Side-chain changes in a minibinder against a Sphingomonas EthD family reductase

Target sequence: MAILSLHYRMPEDGTFDFDYYTSEHLRLVQRIWGPLLTQVQVLKGVAAPGSQANPDFALITLLHFASDADLTSALAHPEAGSLQQDIANFSPVLPAMQFNSELAG

Starting binder sequence: MKKYFSEAFYFKTFQIMKALFRRSFRRALRSGDREEAERIFRLFQRAFKRFFRNFRRERRKAQ

The predicted pose of the binder on its target:
């Protein structure tokens, strides 16, 4: 089990296009990486109860792959560049990206 | 909506791919499964070749 996570910080001006992400970007992710994915979790940041401050992250996406090999195939996919290019359509900042393993669950 | 290219993002992706290779290959070698180690080596070698080809292609498009 290999987990790739992407962490999109909330932009200072609050401009993150959640509707584009959920409709267009996820459709592209499923088209390009769908055969390799076992699960996709998309977490929308929300303010803490009683707070008016924006959350630190607008969106956190967890992409699950059956193996390190499948994650590697996804990262080397000929169309993976289209996923990176599409980020500009919903986020003014690039996400922090990291590779993870499941510690507990 | 503007599309763009980021070398930094590609370098981060490369770091992740190296970590995945290192983990998988070392595990196979430590277990004594040399056939699996060879499969992993060839798989990642092809993946790295494809990744750099993708990177060069996308960089040219952005220029």

The site on the target, an EthD family reductase from Sphingomonas, comprised a largely helical stretch from Asp68 to Asn89, a loop including Leu94, and a strand carrying Met97 to Phe99. The 63-residue binder met it with an N-terminal loop and two helices. All structures and binding effects here were model predictions, and experiments might show otherwise. Each mutant was built on and compared with the current lead, initially the starting binder.

1. F51Y/N54H altered helix 2, where Phe51 grazed target Leu75 and Ala76, and Asn54 hydrogen-bonded to the backbone of target Ala76 and His77. The mutant was predicted to lose much affinity. Tyr51 remained marginal, His54 bonded instead to the Pro78 and Gly81 backbone, and binder Arg57 lost its bond to target Pro78. Disturbing this network may have been costly.

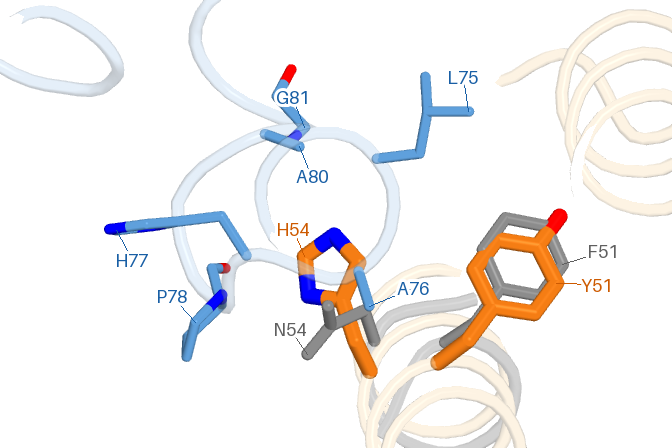
F51Y/N54H near target Leu75 to Pro78 and Gly81, with old side chains gray, new ones orange and target residues blue. Here and below, any dashes link polar atoms that lie close in one sampled model; the description keeps to bonds found in a majority of the models.

2. Y4F/Y10W changed loop residue Tyr4, which lay against target Ala88 and Leu94, and Tyr10 of helix 1, against target Gln84. The mutant was a stronger predicted hit and became the current lead. Phe4 additionally reached Ile87, Pro92 and Val93, while Trp10 rested on Gly81. Removing a hydroxyl plausibly suited the nonpolar patch, although neither change was tested alone.

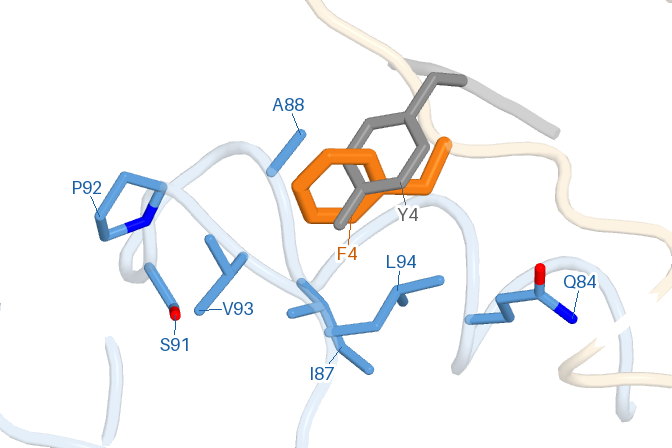
Y4F among target Ile87, Ala88 and Pro92 to Leu94.

3. In M1Q/E58K, the binder's Met1 had brushed target Asn89, while Glu58 of helix 2 had touched target Gly81 and hydrogen-bonded to Gln85. The binder was now expected to bind less readily. Gln1 made no lasting contact, but Lys58 retained both partners, so the contacts offered little explanation.

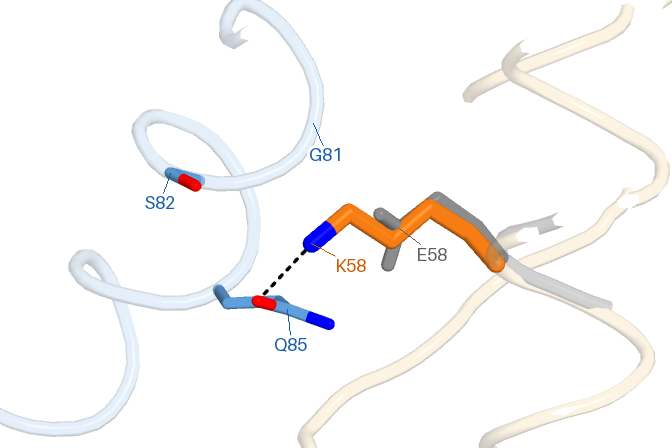
E58K beside target Gly81, Ser82 and Gln85.

4. M17W/F44Y replaced Met17 of helix 1, against target Leu75, and Phe44 of helix 2, against target Thr72. The modelled effect on binding was a large reduction. Both contacts persisted, and Tyr44 added a hydrogen bond to Thr72. A rigid indole may have fitted poorly where flexible methionine had lain.

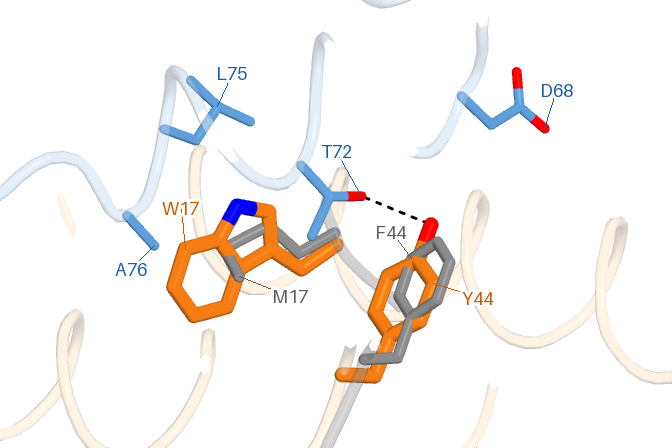
M17W/F44Y with target Asp68, Thr72, Leu75 and Ala76.

5. K12E/F44Y combined the same Phe44 change with replacement of Lys12, which skimmed target Met97 from helix 1. The mutant kept its predicted affinity. Glu12 bonded to the Met97 backbone and Tyr44 to Thr72, while binder Phe4 and Leu43 shed some packing. Tolerance of Tyr44 here implicated Trp17 in the preceding loss.

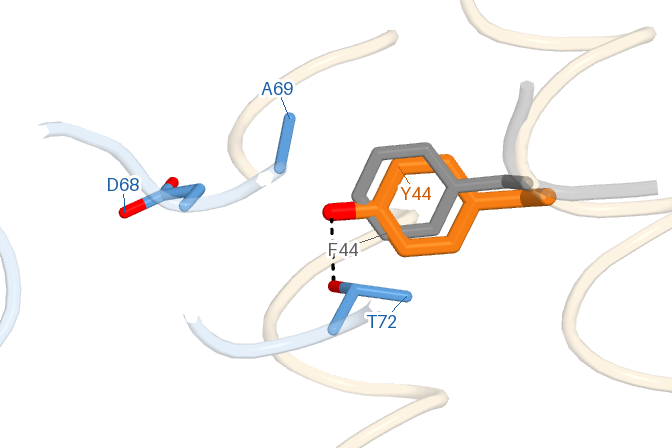
F44Y near target Asp68, Ala69 and Thr72.

6. R23K/R57I removed two arginines: Arg23 of helix 1 formed a salt bridge with target Asp68 and lay on Phe99, and Arg57 bonded to the target's Pro78 backbone. The result was a weaker predicted hit. Lys23 preserved the bridge but left Phe99, and Ile57 disengaged. Isoleucine's side chain cannot donate a hydrogen bond, a possible cause of the loss.

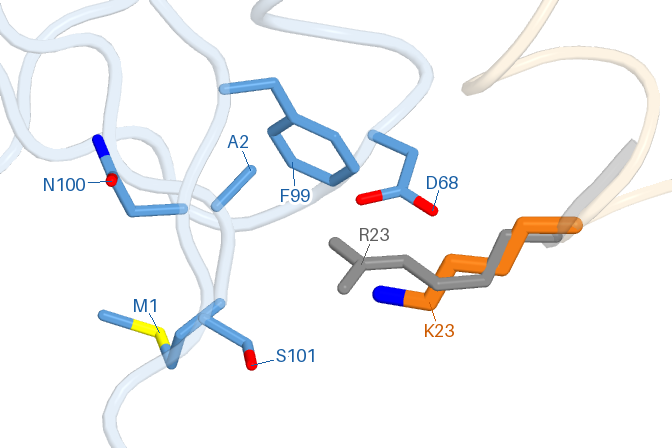
R23K near target Asp68 and Phe99.

7. F5L/S24A changed loop residue Phe5, in slight contact with target Gln84, and Ser24 of helix 1, hydrogen-bonded to target Asp68. The binder was predicted to bind far less readily. Ala24 lost that bond; Leu5 bonded through its backbone to Gln84 and settled on Ala88 and Leu94, while binder Phe4 left target Pro92 and Val93. A rearranged binder loop may have contributed.

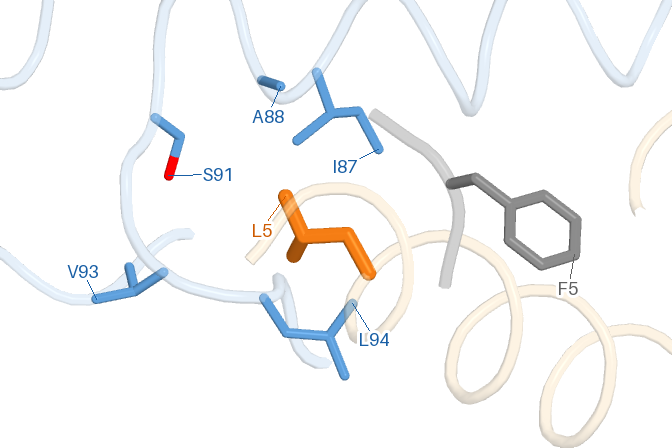
F5L near target Ile87, Ala88 and Leu94, with the old binder laid onto the new pose.

8. W10N/R23A shortened Trp10, which covered target Gly81, and Arg23, the partner of target Asp68 and Phe99. Computed binding was reduced. Asn10 only grazed Gln84, and Ala23 had no stable contact. Losing either the aromatic cover or the salt bridge could have accounted for this.

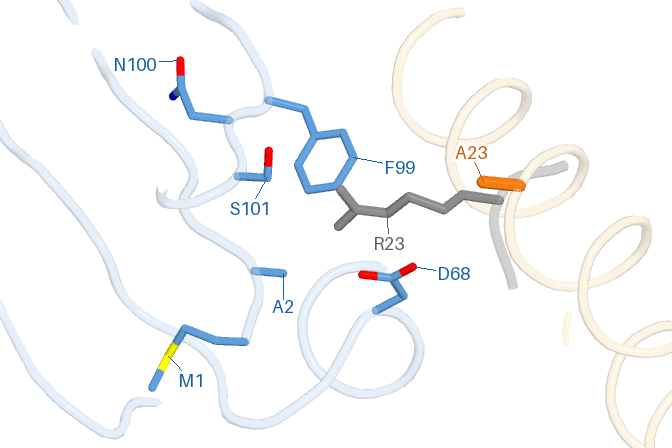
R23A near target Asp68 and Phe99.

9. T13I/R50Q changed Thr13 of helix 1, against target Leu75 and Met97, and Arg50 of helix 2, against target Ala76 and Pro78. The mutant gained predicted affinity and became the current lead. Both positions kept their partners, and binder Asn54 added packing on Pro78. Isoleucine probably matched its hydrophobic neighbours better than threonine, though Gln50 may also have helped.

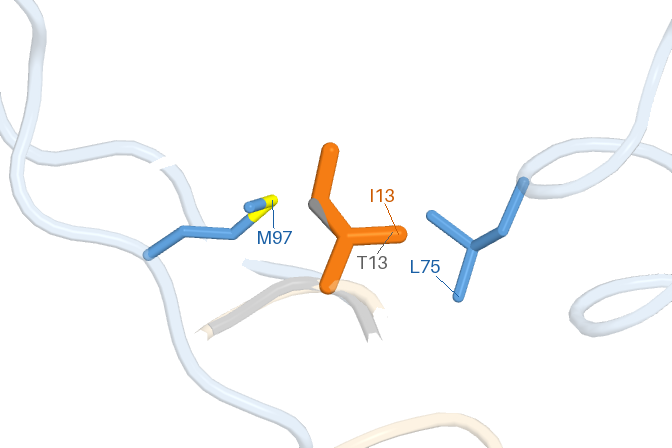
T13I against target Leu75 and Met97.

10. L20F/L43M altered Leu20 of helix 1, set among target Asp68, Leu71, Thr72 and Phe99, and Leu43 of helix 2, on target Ala69. The predicted hit was far weaker. Met43 kept Ala69, but Phe20 lost Thr72, and binder Ile16 parted from target Met97 to Phe99. The larger ring may have wedged helix 1 off the strand.

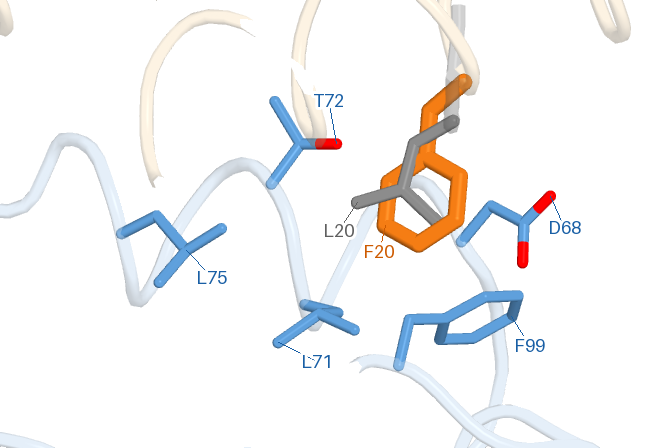
L20F among target Asp68, Leu71, Thr72 and Phe99.

11. R27K/F44Y involved Arg27 of helix 1, only just reaching target Asp68, and Phe44, on target Thr72. The binder was expected to bind much as before. Lys27 lost contact, and Tyr44 again bonded to Thr72. Neither interaction appeared to matter much.

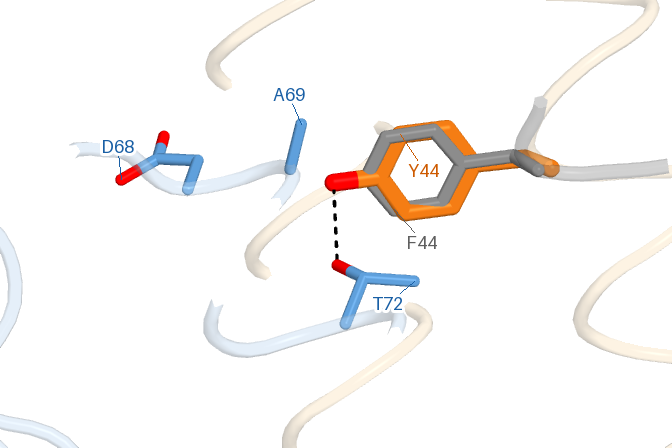
F44Y beside target Asp68, Ala69 and Thr72.

12. K2R/A47E changed two lightly engaged residues, Lys2 of the loop near target Ala88 and Ala47 of helix 2 near target Thr72 and Ala76. The modelled effect was neutral. Arg2 stayed peripheral, whereas Glu47 packed against Thr72, Ser73 and Ala76 and hydrogen-bonded to Ser73. The cost of desolvating a carboxylate may have cancelled that gain.

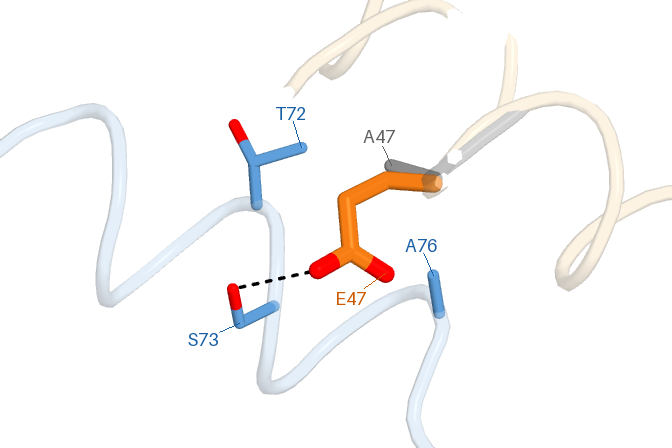
A47E with target Thr72, Ser73 and Ala76.

13. K12F/E58S replaced Lys12, now lying on target Met97, and Glu58, the partner of target Gly81 and Gln85. Predicted affinity fell sharply. Phe12 made no persistent contact, Ser58 scarcely reached Gln84 and Gln85, and binder Trp10, Ile16 and Arg57 each lost a contact. Serine was probably too short to hold Gln85, though Phe12 may have shared responsibility.

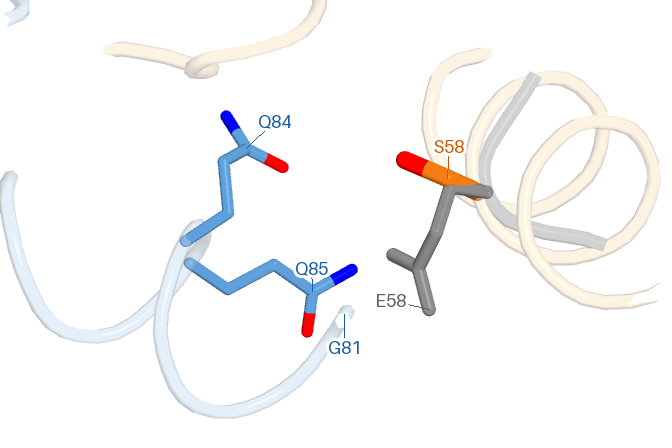
E58S near target Gly81, Gln84 and Gln85.

14. F44S/E58R removed the ring against target Thr72 and reversed the charge facing target Gly81 and Gln85. The predicted hit was comparable to the current lead. Ser44 disengaged, while Arg58 kept Gly81 and bonded to Ser82 and Gln85. This suggested that the ring was dispensable and that position 58 had no strict need for negative charge.

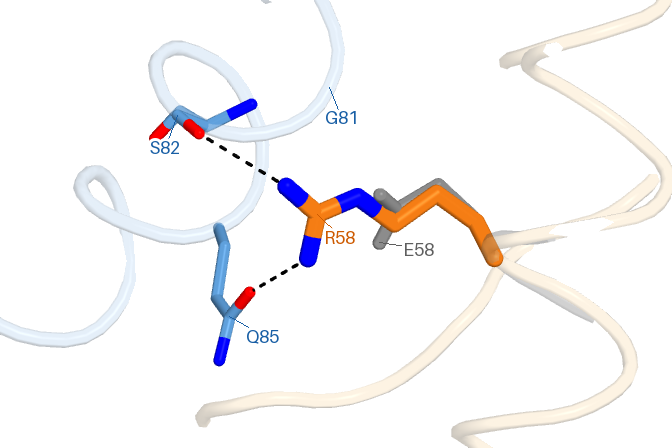
E58R with target Gly81, Ser82 and Gln85.

15. I13V/R23K trimmed Ile13, on target Leu75 and Met97, and exchanged Arg23, on target Asp68 and Phe99. The binder was predicted to bind about as readily. Val13 and Lys23 kept all these partners, including the salt bridge. Lysine's adequacy here pointed to R57I as the likelier liability in mutant 6.

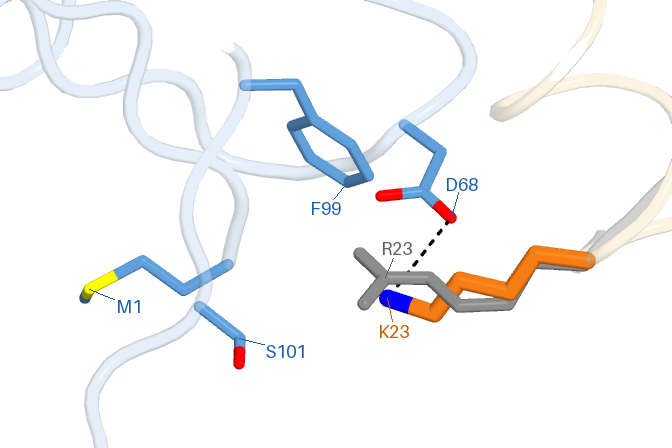
R23K beside target Asp68, Phe99 and Ser101.

16. L20K/N54F replaced Leu20, nestled against target Leu71 and Phe99, and Asn54, bonded to the target backbone at Ala76 and His77. The computed effect was a large reduction in binding. No reliable binding arrangement emerged, so new contacts could not be assigned. Burying a charge and removing backbone hydrogen bonds were both plausible causes.

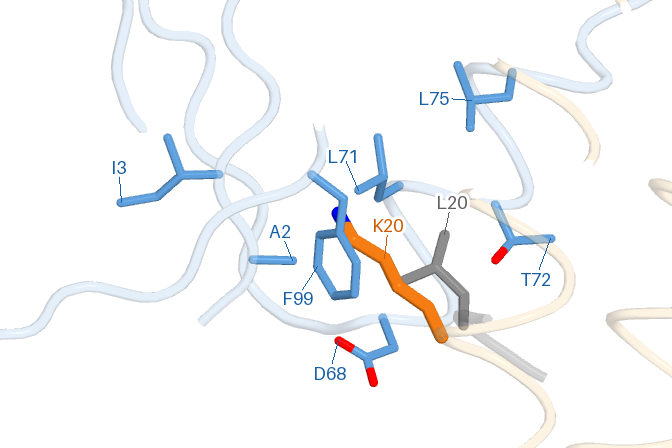
L20K near target Asp68, Leu71 and Phe99, with the mutant laid onto the earlier design's pose.

17. L20A/F25Y shrank that same leucine and changed Phe25, a helix 1 residue without regular target contact. Predicted affinity was maintained. Tyr25 stayed uninvolved, and Ala20 kept only target Asp68 and Phe99, but binder Ile16 gained target Leu4 and binder Met17 gained target Thr72. These neighbours apparently compensated.

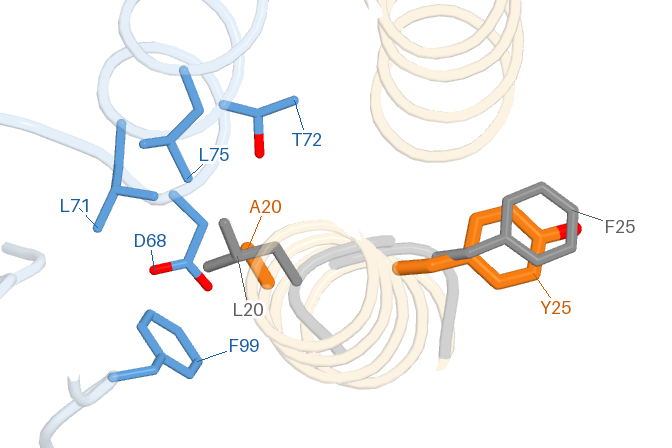
L20A/F25Y with target Asp68, Leu71, Thr72 and Phe99.

18. L43F/F44H changed adjacent helix 2 residues, Leu43 on target Ala69 and Phe44 on target Thr72. The mutant was a stronger predicted hit and became the current lead. Phe43 spanned both Ala69 and Thr72, His44 only brushed Thr72, and binder Ser24 lost its bond to target Asp68. Given the earlier tolerance at position 44, broader coverage by Phe43 was the likelier, though unisolated, cause.

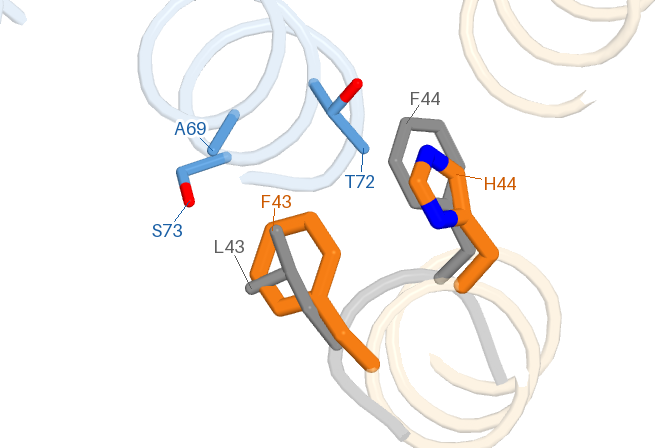
L43F/F44H against target Ala69, Thr72 and Ser73.

19. L20A/R39K again shortened Leu20, against target Asp68, Leu71, Thr72 and Phe99, and replaced Arg39 of helix 2, which had no sustained target contact. The binder was expected to bind as before. Lys39 remained clear of the target and Ala20 retained only Phe99, while binder Ile16, Ala19 and Arg23 gained contacts with target Leu4, Phe99 and Met1, respectively. Local repacking again seemed to offset the smaller side chain.

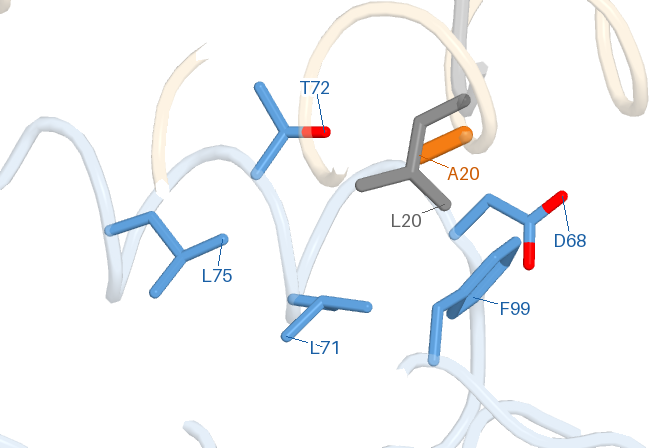
L20A among target Asp68, Leu71, Thr72 and Phe99.

The best design overall was mutant 18, carrying Y4F/Y10W/T13I/L43F/F44H/R50Q. Its interface was modelled with confidence, and its predicted binding was far better than that of the starting binder.

Final binder sequence: MKKFFSEAFWFKIFQIMKALFRRSFRRALRSGDREEAERIFRFHQRAFKQFFRNFRRERRKAQ

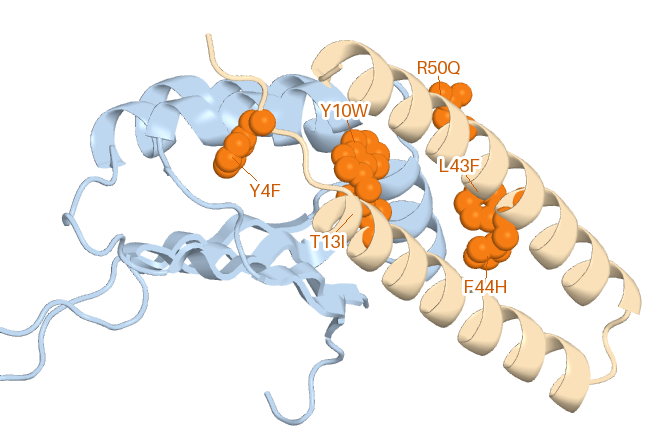
The final complex, with the target pale blue, the binder pale orange and side chains that differ from the start as orange spheres.

Overall, the predictions favored hydrophobic coverage bordered by polar anchors. Binder Phe9, Ile13, Ile16, Met17 and Leu20 covered the target surface around Leu75, Met97 and Phe99, with isoleucine or valine suiting position 13 and leucine or alanine position 20. The improved designs also placed aromatic rings at binder positions 4, 10 and 43, facing the target's Ile87 to Leu94 patch, Gly81, and Ala69 with Thr72, respectively. The favored anchors were arginine or lysine at 23 for target Asp68, Asn54 and Arg57 for the target backbone from Ala76 to Pro78, and glutamate or arginine at 58 for target Gln85. Position 44 was permissive, and extra hydrogen bonds to target Thr72 or Ser73 brought no evident benefit.

With the caveat that changes came in pairs, the predictions argued against tryptophan at binder position 17, phenylalanine or lysine at 20, rings at 54, and side chains unable to maintain the anchors at 23, 57 and 58.